# A nanobody around a tyrosine on a YdhG-like protein

Picture a tyrosine on a loop, with a nanobody gathered around it. That tyrosine belongs to our target, a bacterial YdhG-like domain-containing protein. The structures and binding effects we will discuss all come from calculation, with nothing measured at the bench.

Here is the target: MKNAPVSTIDQYIRQAPREVQAKLKEMRAIIKSALPPETTEKISYQMPTFFLRGNLVHFAAFKNHIGFYPTPTGVSAFEKELEKYETSKGAIQFPFGKPLPAALIKRIVKYRASENLNKK

And here is the starting nanobody: QVQLVESGGGLVQAGGSLRLSCAASGSTSNILFMGWYRQAPGKQRDFLAVITFDGSTNYADSVKGRFTISRDNAKNTAYLQMNSLKVEDTAVYYCAARLDMDTDDDYWGQGTQVTVSS

The predicted pose of the binder on its target:
């Protein structure tokens, strides 16, 4: 990241190292496919963010992984399925060297969407 | 409910250093992200740095290598160490925080002025 500040997910991905852009596009597509059409995209803390009645999930590229931030409940609800990944409170690491677990990501995102939609 | 209070701003000569602090109070147990932004007169608020819950950091290119973000979980405080300050770094510096999934909107401090003289 050596250019002007980004304001869209497209810009974020375009400014990422070339070798990780495809996986970032894949991550964005997986998340988007699990969400209703009224979901919006934005940048928060210089990270791709999806918004549905509140902030839903964030993701970002780091040196060796994509960081995925579905909040603590999005992590704890899937603790068993996440045993093989590096996790912490509210965070999951998806190494660049391995395929993204698309089905698991979709389930986490749908869980988070249900939480936000049931708030009000 | 979270309140953020920045401190450590002031006047400093170019080439100097300042350390900003952002103390969070209230319902602070699950602050997911903390970040620093700045706004110079007549300009948009610019992202500077973020520290995530898992300790990962990211920086704007304009400050990479000069600024360092850190956090002290016991005090619910984020820090911005600013080295090799330039006149262009003159701005109001804002702290921001994101809580867990049950959080409302992002929380912002009132800002602290940093003025770098040549």
């Amino acid at each position: 990241m050596k250019n002007a500040p980004v304001s869209t997910i497209d810009q974020y991905i375009r400014q990422a190292p070339r070798e990780v852009q495809a996986k970032l596009k894949e991550m964005r597509a997986i998340i988007k496919s699990a969400l209703p059409p009224e979901t919006t995209e934005k940048i928060s803390y210089q990270m791709p963010t999806f918004f549905l009645r509140g902030n839903l999930v964030h993701f970002a590229a780091f040196k060796n992984h994509i960081g995925f931030y579905p909040t603590p409940t999005g992590v704890s609800a899937f603790e068993k399925e996440l045993e093989k990944y590096e996790t912490s409170k509210g965070a999951i690491q998806f190494p660049f060297g391995k395929p993204l677990p698309a089905a698991l990501i979709k389930r986490i995102v749908k869980y988070r969407a249900s939480e936000n939609l049931n708030k009000k | 409910q979270v309140q953020l209070v920045e401190s450590g701003g002031g006047l400093v000569q170019a080439g100097g250093s300042l350390r900003l602090s952002c103390a969070a109070s209230g319902s602070t147990s699950n602050i997911l992200f903390m970040g620093w932004y700045r706004q110079a007169p007549g300009k948009q608020r610019d992202f500077l740095a973020v520290i995530t819950f898992d300790g990962s950091t990211n920086y704007a290119d304009s400050v990479k290598g000069r600024f360092t973000i850190s956090r002290d979980n016991a005090k619910n405080t984020a820090y911005l160490q600013m080295n090799s300050l330039k006149v262009e770094d003159t701005a109001v510096y804002y702290c921001a925080a994101r809580l867990d999934m049950d959080t409302d909107d992002d929380y912002w401090g009132q800002g602290t002025q940093v003025t770098v003289s040549s």

Numbering runs sequentially along each chain, without an antibody scheme. Our tyrosine is target Tyr45, and the binder's Phe33, Phe47, Val50, Ala96, Arg98 and Asp106 all lie against it. Each mutant is built on, and compared with, the best design so far, which we call the parent.

## Around Tyr45

We begin with F33N, and the predicted effect is strongly negative. In the parent, Phe33 of CDR1 rests against target Tyr45, Met47, His58 and Tyr69. A small, polar asparagine probably cannot cover that largely hydrophobic patch, and the mutant has no reliable pose.

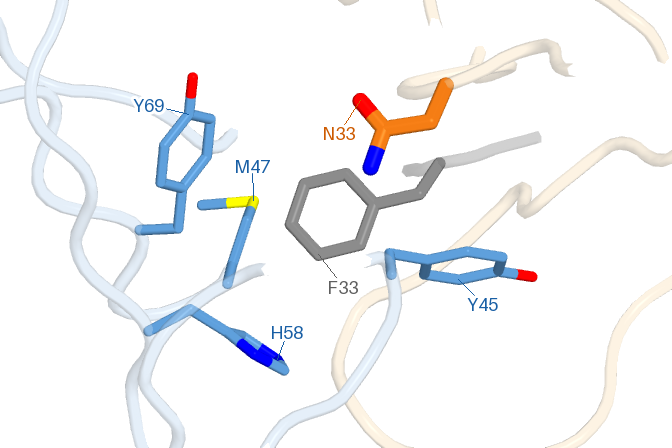
F33N beside target Tyr45, Met47, His58 and Tyr69, with the old side chain gray, the new one orange and target residues blue. Each close-up shows one of several predicted models, with close polar atoms joined by dashes; the description keeps to bonds found in a majority of the models.

For G35L/S56T, the predicted effect is negative. Binder Gly35 only grazes target Tyr45, while Ser56 in CDR2 lies against target Phe62. Leucine may crowd the tyrosine, but the pose is uncertain and we cannot separate the mutations.

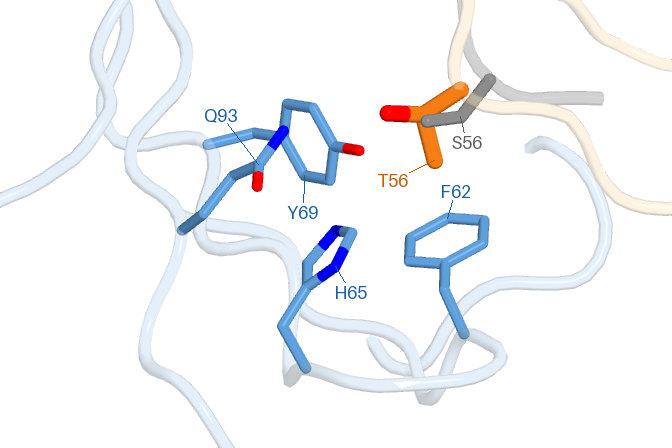
S56T near target Phe62, His65, Tyr69 and Gln93.

D106T has a negative predicted effect. Asp106 in CDR3 sits against target Tyr45, and with threonine there is no dependable pose. Perhaps the carboxylate suits the tyrosine's hydroxyl better.

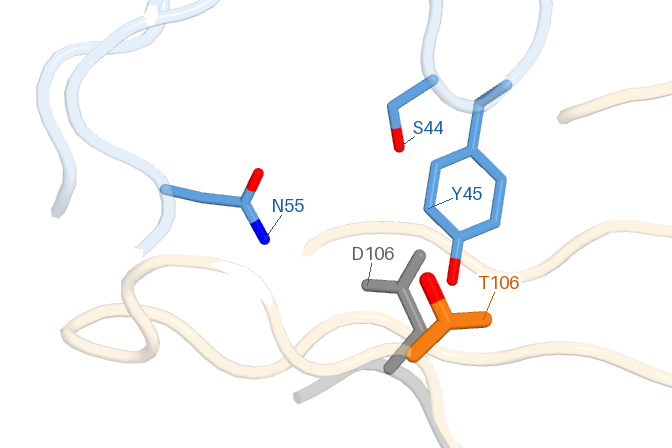
D106T, laid onto the parent's pose, near target Ser44, Tyr45 and Asn55.

Take D54I/R98T, where the predicted effect is negative. Binder Asp54 touches target Ala91. Arg98 lies along target Tyr45 and hydrogen-bonds to Ser44 and Asn55, despite a like charge nearby on Lys42. Threonine lacks that reach, though with paired mutations and an unsettled pose, this explanation is a guess.

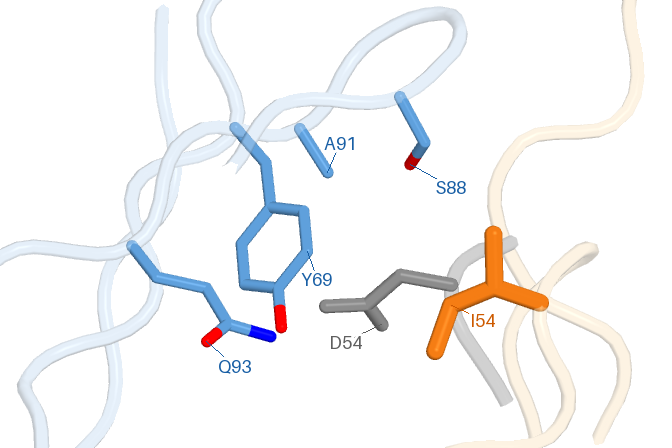
D54I, laid onto the parent's pose, near target Tyr69, Ser88, Ala91 and Gln93.

With F33E/M101I, the predicted effect is strongly negative. A charge replaces the binder's ring at 33, and a branched side chain replaces the methionine that touched target Thr71. No convincing pose emerges. Given F33N, we suspect the lost ring, but isoleucine may contribute.

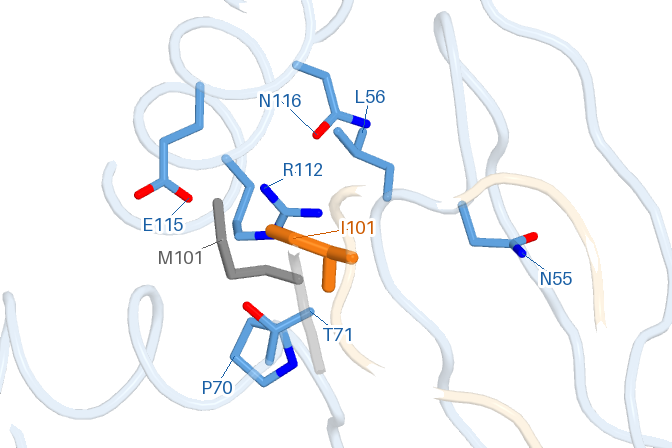
M101I, laid onto the parent's pose, near target Asn55, Pro70 and Thr71.

## CDR2 and the central contacts

Now S56N, whose predicted effect is strongly positive. Asparagine keeps serine's contact with target Phe62 and adds a hydrogen bond to His65, plausibly because its amide reaches farther. Elsewhere, binder Leu32 settles against target Tyr69, and Met101 leaves target Thr71. This mutant becomes the parent.

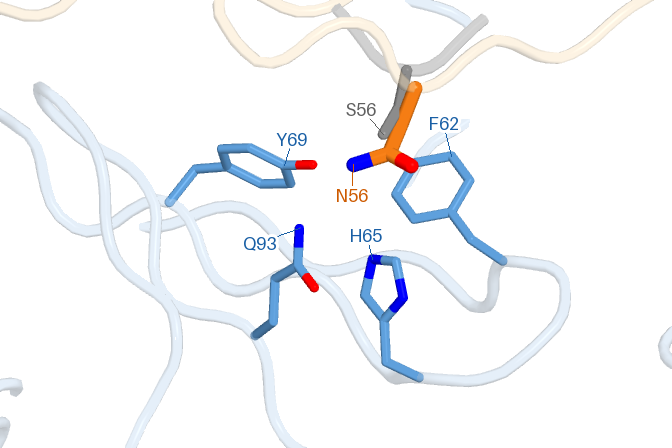
S56N near target Phe62, His65, Tyr69 and Gln93.

G35S/D100T gives a large negative predicted effect. Binder Ser35 now presses on target Tyr45, but Tyr37 and Ala96 lose their contacts with it, and Leu32 leaves target Tyr69. Thr100 also gives up the aspartate's hold on target Thr71 and Pro72. Binder Asp54 gains a hydrogen bond to target Gln93, apparently too little to compensate. Either mutation could be responsible.

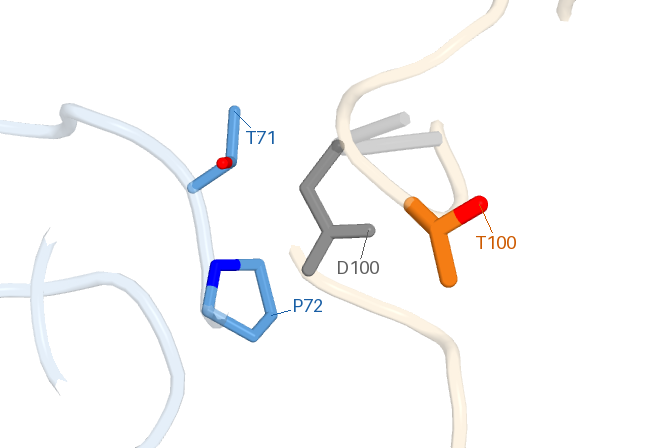
D100T near target Thr71 and Pro72.

The predicted effect of G35M/D106W is strongly negative. In this parent, binder Asp106 both touches and hydrogen-bonds to target Tyr45. Both replacements add bulk beside that ring, so crowding is plausible, but we have no trustworthy pose to check.

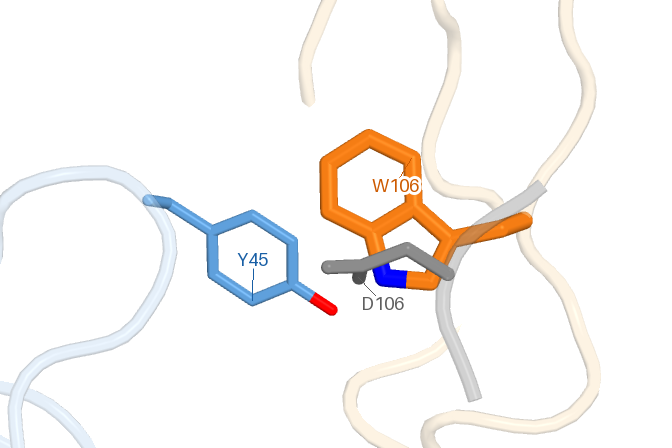
D106W beside target Tyr45.

For F33I/D106V, the predicted effect is negative and large. The binder trades its aromatic ring for a branched chain, and valine cannot make aspartate's hydrogen bond to target Tyr45. The pose is unresolved.

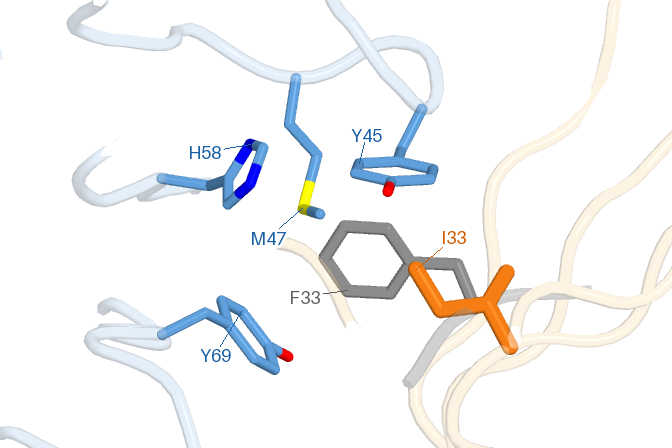
F33I, from the paired mutant, beside target Tyr45, Met47, His58 and Tyr69.

What about F33I alone? Its predicted effect is strongly negative, again without a reliable pose. So this mutation is enough to do the damage. We can infer that hydrophobicity alone is insufficient, and that the target's patch favors a broad, flat ring.

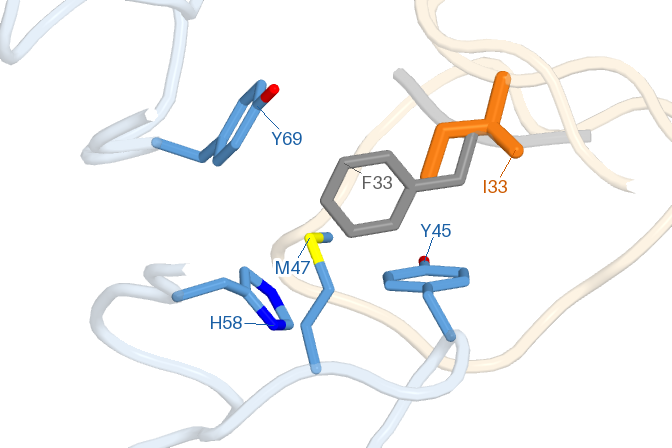
F33I alone beside target Tyr45, Met47, His58 and Tyr69.

## The edges of the site

D104Y brings a positive predicted effect. Asp104 in CDR3 touches only target Phe51. Tyrosine keeps that contact, extends over Arg53 and Gly54, and hydrogen-bonds to the Arg53 backbone. A ring with a polar tip seems to suit this surface, and we carry it forward alongside Asn56.

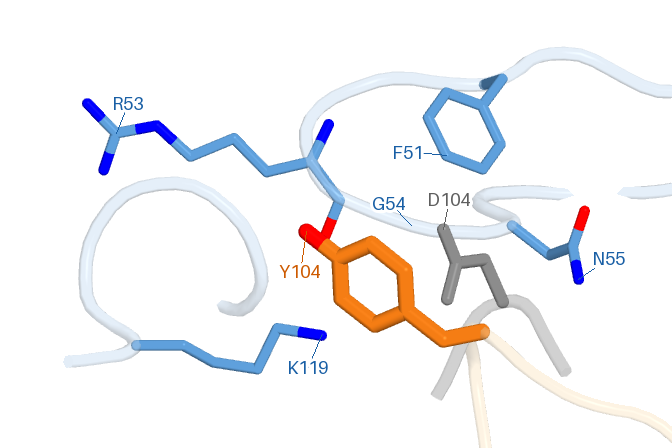
D104Y near target Phe51, Arg53, Gly54 and Asn55.

For N58V, in CDR2, the predicted effect is strongly negative. Asparagine only brushes target Gln46, and valine brushes Gln46 and Phe62. Binder Asn30 even gains a contact with target Lys89, and Asn56 a hydrogen bond to target Tyr69. These contacts do not explain the loss.

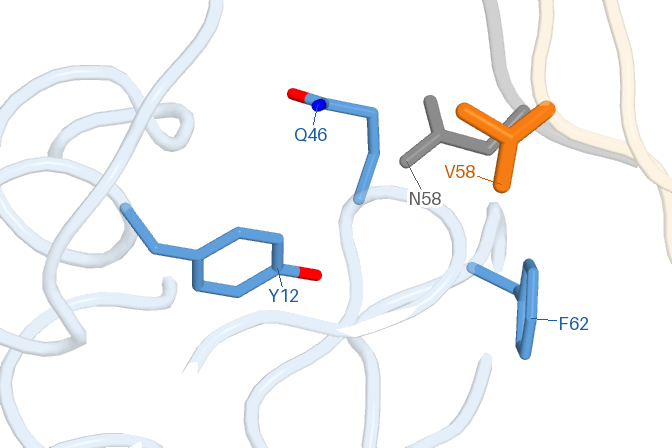
N58V near target Tyr12, Gln46 and Phe62.

Y104W has a negative predicted effect. Tryptophan still covers target Phe51, Arg53 and Gly54, and binder Asp61 picks up target Lys2, but the hydrogen bond to the Arg53 backbone disappears. That suggests tyrosine's hydroxyl is useful as well as its ring.

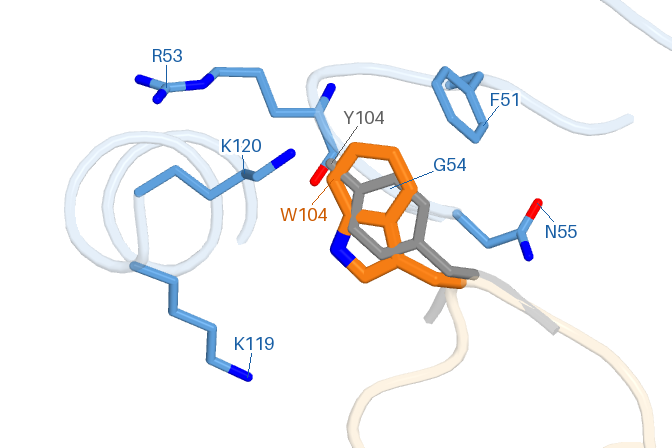
Y104W near target Phe51, Arg53, Gly54 and Asn55.

Next door is T103S, and its predicted effect is negative. Binder Thr103 fits against target Gly54 and Asn55 and hydrogen-bonds to Lys119. Serine retains the backbone hydrogen bonds with Asn55 but loses the rest. Threonine's methyl group probably supplies the packing and helps orient the hydroxyl.

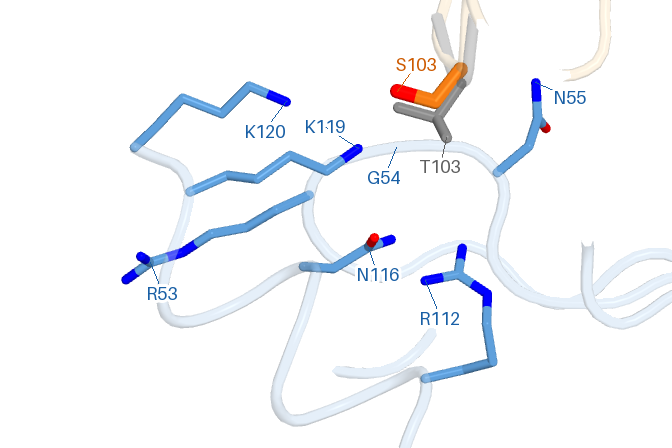
T103S near target Gly54, Asn55 and Lys119.

With L32Q/M101Q, the predicted effect is positive. Binder Gln32 lies against target Tyr69, as leucine did, and position 101 shifts from grazing target Thr73 to grazing Pro72. Binder Asp54 gains a hydrogen bond to target Ser88. Polar side chains may suit these margins, although neither can be credited alone. Both join the parent.

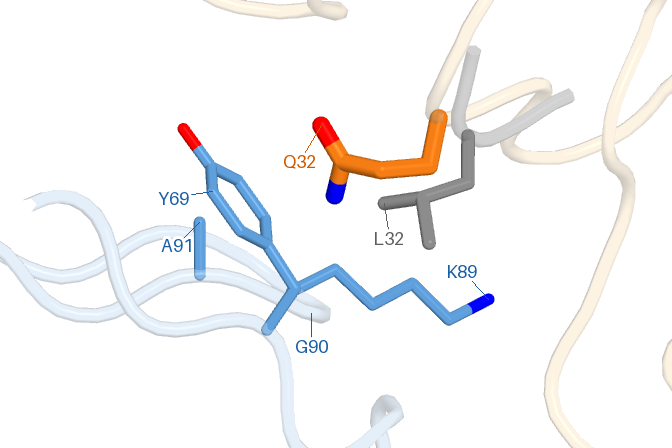
L32Q near target Tyr69, Lys89, Gly90 and Ala91.

Then comes Q101W, with a negative predicted effect. Tryptophan trades a faint contact with target Pro72 for a faint one with Lys119. Binder Asp54 loses its hydrogen bond to target Ser88, while Asn56 regains the one to His65. The large ring seems to find little to rest on, and we keep glutamine.

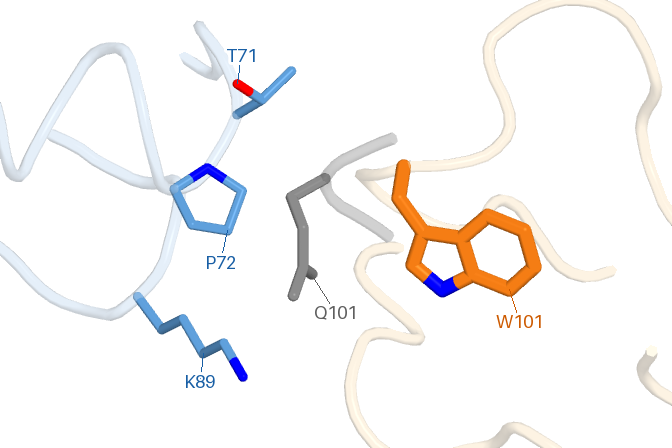
Q101W near target Thr71, Pro72 and Lys89.

## The whole interface

The best design carries L32Q/S56N/M101Q/D104Y. Its predicted effect relative to the start is strongly positive, and its interface is modelled with confidence.

Its sequence is: QVQLVESGGGLVQAGGSLRLSCAASGSTSNIQFMGWYRQAPGKQRDFLAVITFDGNTNYADSVKGRFTISRDNAKNTAYLQMNSLKVEDTAVYYCAARLDQDTYDDYWGQGTQVTVSS

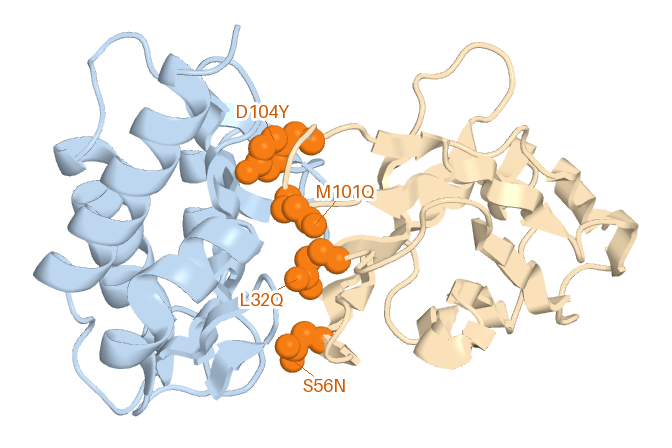
The final complex, with the target pale blue, the binder pale orange and side chains that differ from the start as orange spheres.

So what does this target want? The predictions favor a close-fitting enclosure around its Tyr45. Binder Phe33 supplies a ring that also reaches Met47, His58 and Tyr69. The binder's Tyr37, Phe47, Val50 and Ala96 line the enclosure, Arg98 adds a long side chain with hydrogen bonds, and Asp106 offers an acceptor. Glycine is the cautious choice at binder position 35, though its replacements were only tested in pairs.

Farther out, the predictions favor a binder with asparagine at 56 against target Phe62, threonine at 103, tyrosine at 104, and glutamines together at 32 and 101. Hold the individual contacts loosely: in the final model, Asn56 lacks its bond to target His65, and the steady contact of Tyr104 is a backbone hydrogen bond with target Asn55.

Finally, the predictions argue against giving up the binder's ring at 33 or its aspartate at 106, against valine at 58 or serine at 103, and against tryptophan at 101 or 104.